A phenylalanine lies among the strands at one face of the target, a STAS domain-containing protein from Planctomycetaceae. A 91-residue minibinder was modelled against this face and mutated step by step, each variant being compared with the best design so far, the baseline. All structures and binding outcomes described here were computed, and none was measured.

Target sequence: MKTAQETFDVYQSGELCVIGFGDRDPLDISVPDCQDELNRLIEKTGGKALAVDMTGLKLIASGMLGLLASLNRDGVRVMLFNPSEDILEVLDITNLNQLISTHTVEV

Starting binder sequence: MSFEELAEKVVEKAKEIFKKFGVEPEVEVEYDEEEDELIFRFEADTIPWNIAFLIIAELSFEFEDFDIEANVSEDGKTFELIIKNPEEYLQ

Structure prediction before any mutation:
Amino acid sequence: MKTAQETFDVYQSGELCVIGFGDRDPLDISVPDCQDELNRLIEKTGGKALAVDMTGLKLIASGMLGLLASLNRDGVRVMLFNPSEDILEVLDITNLNQLISTHTVEV
Amino acid sequence: MSFEELAEKVVEKAKEIFKKFGVEPEVEVEYDEEEDELIFRFEADTIPWNIAFLIIAELSFEFEDFDIEANVSEDGKTFELIIKNPEEYLQ
Repeated sequence: MKTAQETFDVYQSGELCVIGFGDRDPLDISVPDCQDELNRLIEKTGGKALAVDMTGLKLIASGMLGLLASLNRDGVRVMLFNPSEDILEVLDITNLNQLISTHTVEV
Repeated sequence: MSFEELAEKVVEKAKEIFKKFGVEPEVEVEYDEEEDELIFRFEADTIPWNIAFLIIAELSFEFEDFDIEANVSEDGKTFELIIKNPEEYLQ
């Protein structure tokens, strides 16, 4: 499979990487592919933090949250913006809200 | 650091990002004593969501532990940024 399709859009790269999923359905995103793409982005940029735009996302796969938690363990500060109530509940149940910060911007 | 120093840093960072997108907003800064909030209002002909999001992400990265809220008005002309309980972070 060599369709060059990124699993996320990059809004900004550098010490702070900012990404979003656009119109993609997060449940259809391959977690292993997303992991590879995120690791390459962070390694290429020397990124110290990752901000994820979750505006409009209803759900997210648990494997994706695990990926974000693993980045946090590797010393990358992970911030989630505009997570849905369902995503916030999953973060609470999994206790990931103690590792991953969340922020709400009203639009 | 003082409220004035914090406000100057926030405004400077926000203007750097606005400038990258060719936007020069009018800026108002207000401290609401009743709610204990430091409020920034940026006004321009249009403020795209991605500029507002980048500003919030950069501020959250630089000022971790700050309680920040933000919104963009329905007409897209005002970006309001609020730092809650700023006294907890000052000397």

In the starting model, the binder's second helix lay across the target's strands, with binder F53, I56 and A57 gathered around that phenylalanine, target F81. The binder's third strand ran alongside the target's C-terminal tail.

## Variant 1: V72F

Predicted affinity after V72F stood below that of the baseline. Binder V72, on the third strand, had formed a backbone-to-backbone hydrogen bond with target E106. With phenylalanine there, the complex could not be modelled reliably, so no new contacts could be assigned. The large ring may have disturbed the pairing of strand and tail.

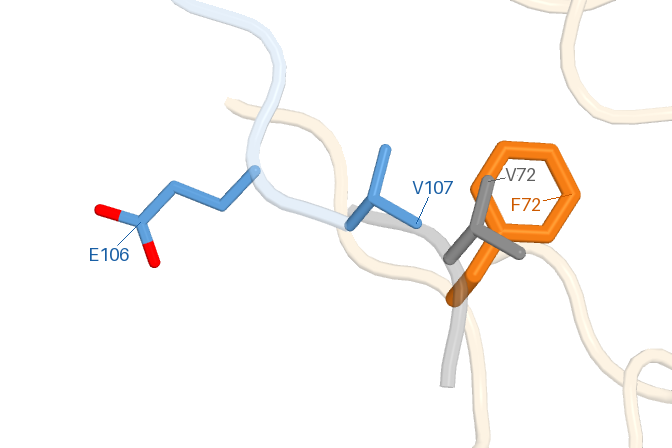
Binder V72F near target E106 and V107, with the old side chain in gray, the new one in orange and target residues in blue. Here and below, any dashes link polar atoms that lie close in one sampled model; the description keeps to bonds found in a majority of the models.

## Variant 2: N71L

Were the binder to take on N71L, the expected result would be essentially no change in binding. Asparagine had rested against target E106, and leucine did the same. This strand position apparently needed no amide, but gained nothing from a hydrophobic group. The baseline kept N71.

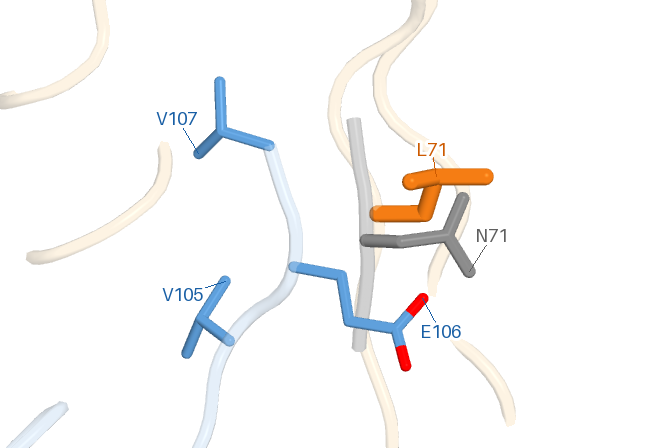
Binder N71L beside target V105, E106 and V107.

## Variant 3: I56L

Judged against the baseline, the I56L variant's predicted hold on the target was firmer. Both isomers packed against target F81 and V105 from the second helix, but with leucine, binder A70 gained a backbone hydrogen bond to target T104. Leucine branches farther from the main chain and generally suits helices better, which may have let helix and strand settle more closely. I56L entered the baseline.

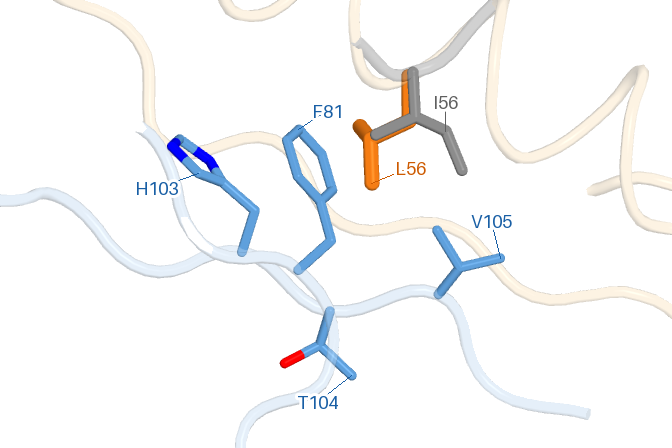
Binder I56L with target F81, H103, T104 and V105.

## Variant 4: A70K

When introduced into this binder, A70K was predicted to impair binding severely. Alanine had touched target V105 while its backbone bonded to that of T104 and E106. The lysine variant yielded no dependable placement on the target. A long, charged side chain probably could not be accommodated where the two backbones met, and A70 was retained.

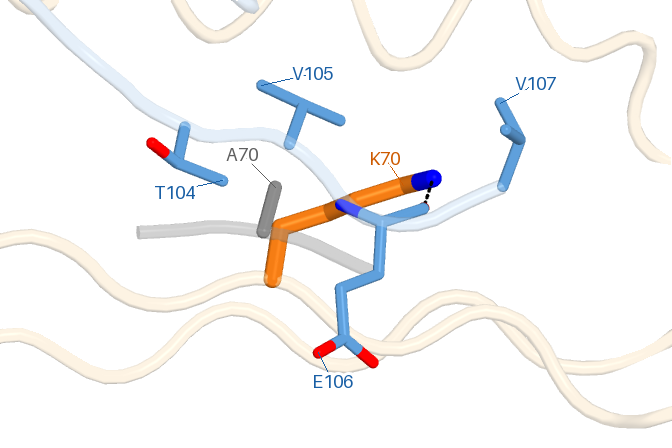
Binder A70K alongside target residues T104 to V107.

## Variant 5: A52L

The prediction marked A52L as probably a worse binder. Alanine, on the second helix, had only grazed target V105, and leucine made no lasting contact with the target. Hydrogen bonds from binder S60 to target H103 and from binder A70 to target T104 were also lost, suggesting that the added bulk had shifted the interface. The mutation was dropped.

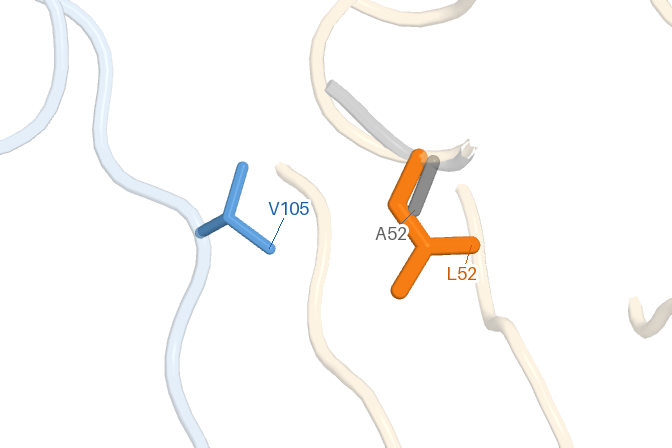
Binder A52L near target V105.

## Variant 6: E58N and N71K

With E58N and N71K together, the modelled interaction was favoured. Helix residue N58 preserved the glutamate's hydrogen bond to target Q12 and its packing against L16. Strand residue K71 still lay against target E106, while the bond from binder S60 to target H103 disappeared.

The contacts did not account for the gain. Removing a negative charge and adding a positive one might suit a site bearing E15 and E106, but neither mutation was tested alone. Both joined the baseline.

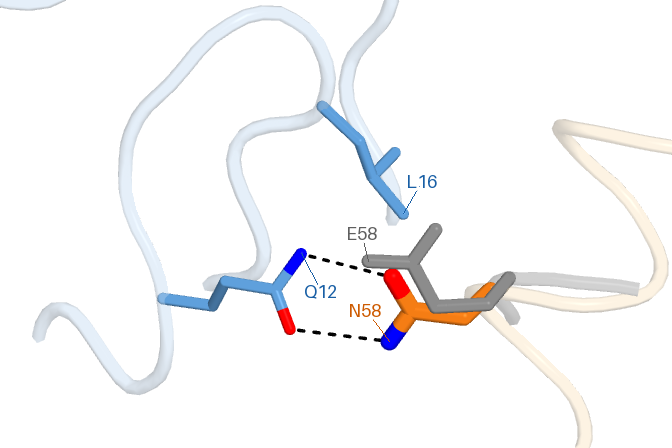
Binder E58N with target Q12 and L16.

## Variant 7: E64D and A70M

Computed affinity after E64D and A70M fell below that of the baseline. In the loop after the second helix, aspartate maintained the glutamate's packing and salt bridge with target R77. Methionine likewise maintained the alanine's contact with target V105 and backbone bond to E106. Crowding at position 70 would agree with the lysine result, but the unchanged contacts left the cause open, and the shorter acid could have contributed. Neither mutation was kept.

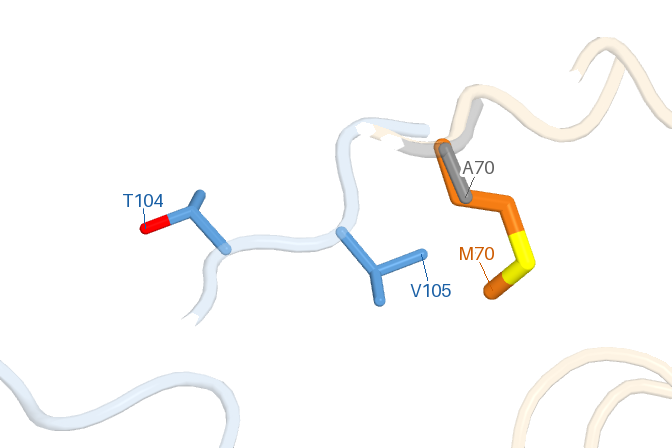
Binder A70M beside target T104 and V105.

## Variant 8: F61Y

Adopting F61Y was expected to leave binding about the same. The phenylalanine, late in the second helix, had lain against target E15, L16 and A49, with a backbone hydrogen bond to R77. Tyrosine retained all but the E15 contact. The ring seemed to do the useful work, with the hydroxyl merely tolerated, and F61 stayed.

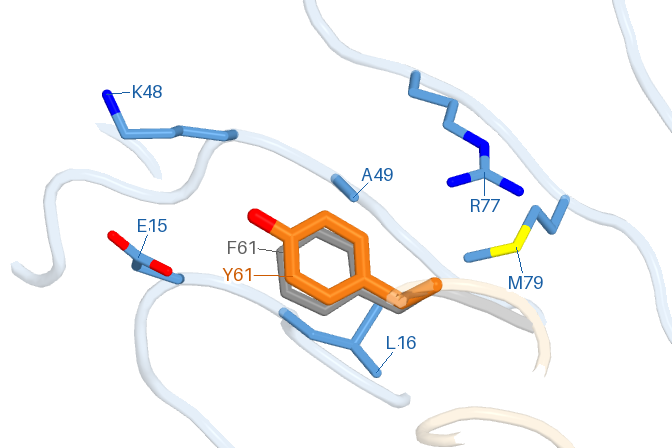
Binder F61Y among target E15, L16, K48, A49, R77 and M79.

## Variant 9: E69D

Relative to the baseline, the E69D variant's modelled grip was neither appreciably firmer nor looser. Neither acid at this third-strand position made persistent contact with the target, so shortening the side chain while keeping its charge presumably mattered little. The baseline was unchanged.

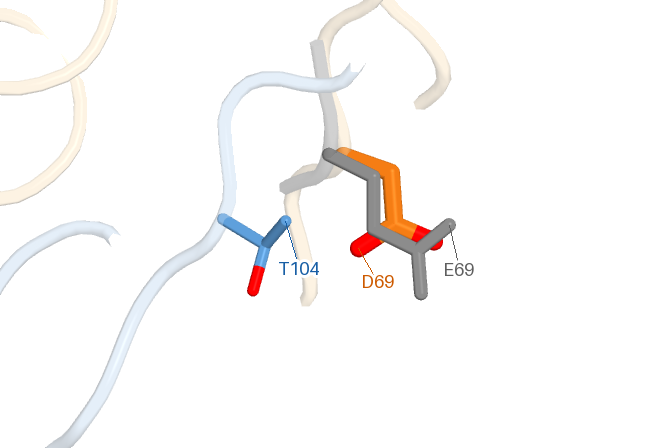
Binder E69D near target T104.

## Variant 10: L56Q

Placed in this binder, L56Q weakened predicted binding. Glutamine still reached target F81 and V105, and it added a hydrogen bond to the backbone of T104. An amide must shed water to sit among nonpolar groups, and the new bond probably failed to repay that cost. Leucine remained.

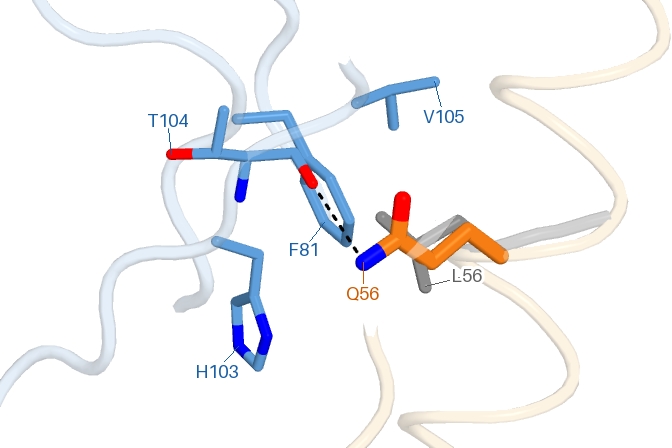
Binder L56Q with target F81, H103, T104 and V105.

## Variant 11: N50R

N50R was computed to be probably a better binder. Asparagine, early in the second helix, had made no sustained contact, whereas arginine reached target Y11 and lay against it. Arginine's long chain and flat, charged tip are well suited to an aromatic face, so the gain plausibly came from extending the interface. N50R was carried forward.

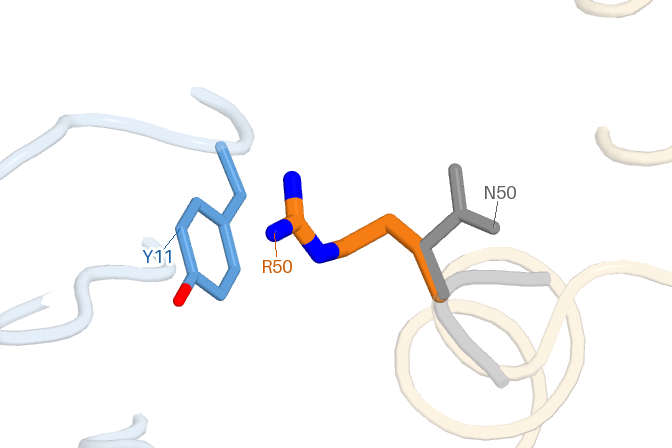
Binder N50R with target Y11.

## Variant 12: L56F

Under L56F, interaction with the target was predicted to be disfavoured. Phenylalanine added target H103 and T104 to the leucine's partners, F81 and V105, and binder L54 gained contact with target Y11. Wider contact evidently did not mean a better fit, perhaps because the rigid ring was too large for the space. Leucine, preferred over isoleucine, glutamine and phenylalanine, was retained.

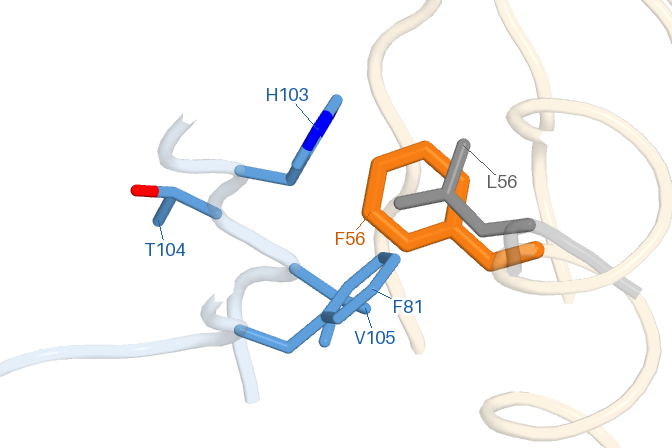
Binder L56F with target F81, H103, T104 and V105.

## Variant 13: A52F

Modelled affinity after A52F stood lower than the baseline's. The alanine's faint contact with target V105 gave way to a ring with no stable partner on the target, and binder W49 lost its packing against target V107. As with leucine, enlargement here seemed to unsettle other contacts. A52 stayed.

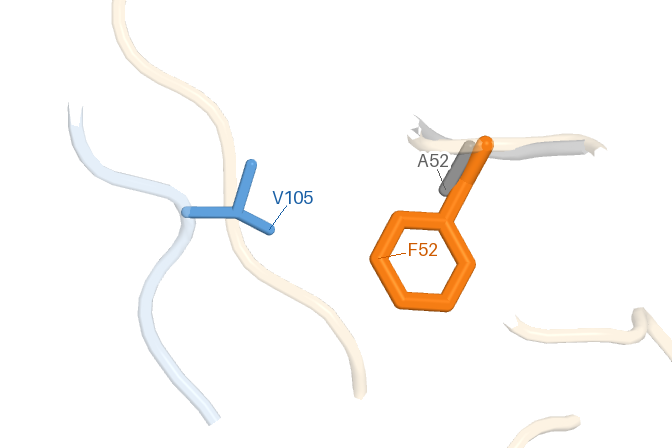
Binder A52F near target V105.

## Variant 14: F61L

Were the binder to acquire F61L, the predicted result would be a large loss of binding. Leucine still touched target L16 and A49, but the E15 contact and the backbone bond to R77 were gone, and binder E64 no longer packed against R77. Since tyrosine had lost E15 without penalty, the likelier explanation was that an aromatic ring supported this end of the helix beside R77. The baseline kept F61.

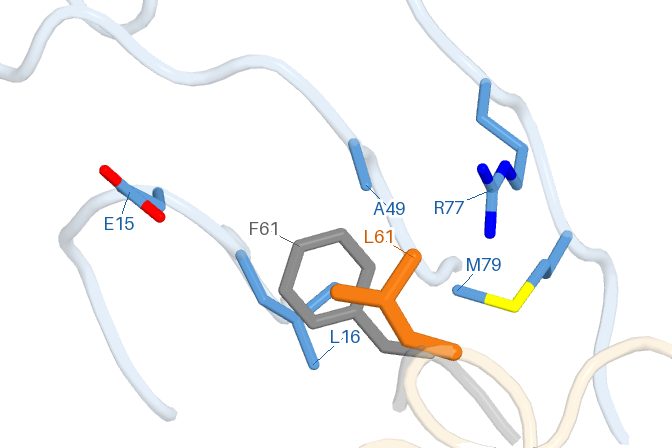
Binder F61L among target E15, L16, A49, R77 and M79.

## Variant 15: E64K

Compared with the baseline, the E64K variant's expected hold was about as firm. Lysine continued to lie against target R77 but could not form the glutamate's salt bridge. Tolerance of a charge reversal suggested that this loop ion pair contributed little, as is common where water competes. E64 was left in place.

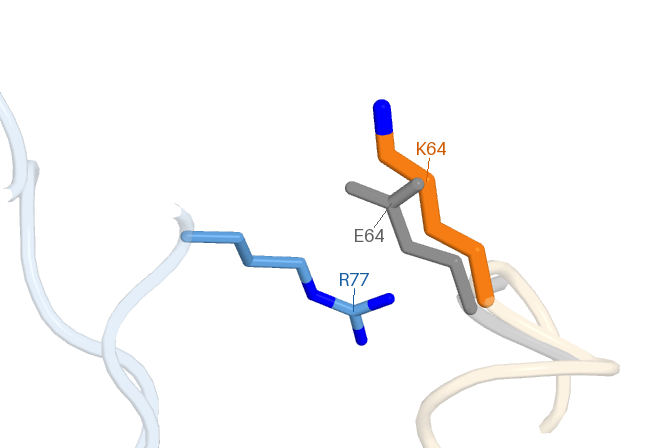
Binder E64K beside target R77.

## Variant 16: W49Y

When introduced into the binder, W49Y improved predicted binding. Tryptophan, near the start of the second helix, had packed against target D53 and V107. Tyrosine instead contacted D53, T55 and V105, and hydrogen-bonded to D53, T55 and N82. Its hydroxyl can both donate and accept hydrogen bonds, which probably suited this polar cluster better than the bulkier indole did. W49Y entered the baseline.

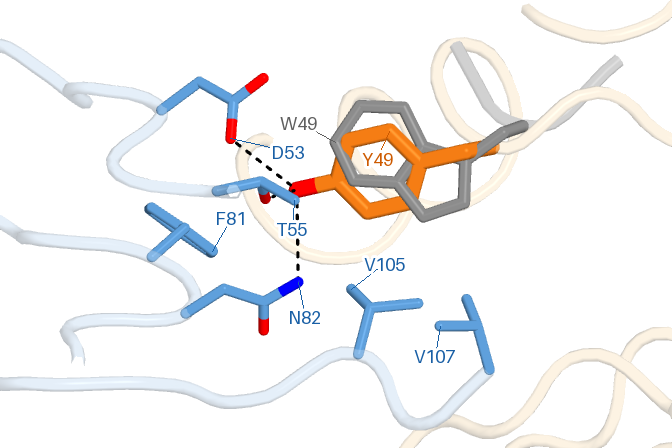
Binder W49Y with target D53, T55, F81, N82, V105 and V107.

## Variant 17: A52Q

The model rated A52Q as probably a poorer binder. Glutamine packed against target V105, which alanine had only brushed, and binder V72 also gained contact there. However, binder Y49 and L56 lost V105, and binder K71 lost target E106. The glutamine appeared to displace more useful contacts. Alanine was kept, every larger replacement having fared worse, whether polar or nonpolar.

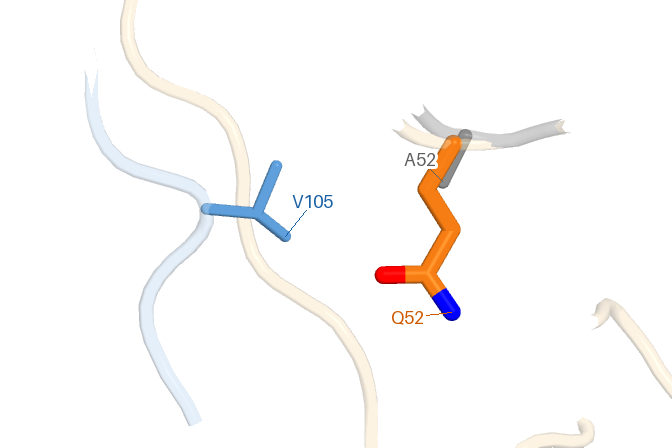
Binder A52Q beside target V105.

## Variant 18: F53L and S60L

With the helix mutations F53L and S60L, the computed interaction was essentially unaffected. L53 kept target D53 and F81 but gave up the phenylalanine's contacts with Y11 and V18. L60 kept the serine's backbone bond to target R77 and added packing against F81 and H103. Elsewhere, binder Y49 gained packing against target N82, while binder F61 lost its backbone bond to target R77 and binder E64 its salt bridge. Gains and losses may have cancelled, but the individual effects could not be separated. Neither mutation was adopted.

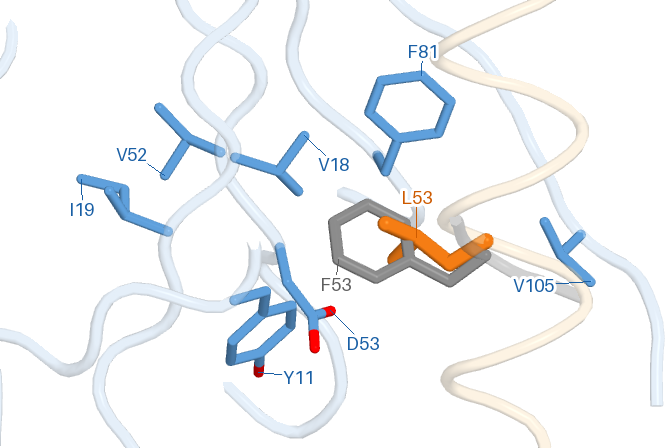
Binder F53L among target Y11, V18, I19, V52, D53, F81 and V105.

## The final design

The best design was variant 16, carrying W49Y, N50R, I56L, E58N and N71K. Its predicted binding was far better than that of the starting design, and its interface was modelled with confidence.

Final binder sequence: MSFEELAEKVVEKAKEIFKKFGVEPEVEVEYDEEEDELIFRFEADTIPYRIAFLILANLSFEFEDFDIEAKVSEDGKTFELIIKNPEEYLQ

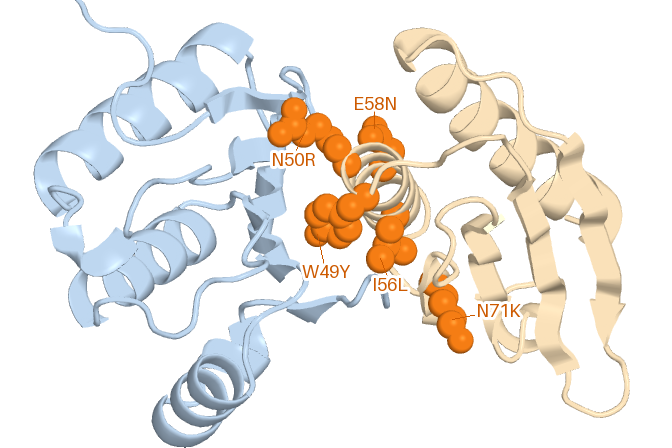
The final complex, with the target in pale blue, the binder in pale orange and side chains that differ from the start as orange spheres.

The predictions favoured a helix with a nonpolar centre, where binder F53, L54, L56 and A57 covered target Y11, V18, F81 and V105. Position 56 did best with leucine, and position 61 with an aromatic ring over target L16 and A49. At the helix's other end, they favoured tyrosine at 49 for target D53, T55 and N82, and arginine at 50 for target Y11. Binder N58 and K71, facing target Q12 and E106, were favoured as a pair, while the charge at binder position 64 mattered little.

Along the target's tail, the models favoured backbone pairing with E106 through compact residues, alanine at binder position 70 and valine at 72. The changes they disfavoured were enlarging binder A52, placing lysine at 70 or phenylalanine at 72, putting glutamine or phenylalanine at 56, and exchanging the ring at 61 for leucine.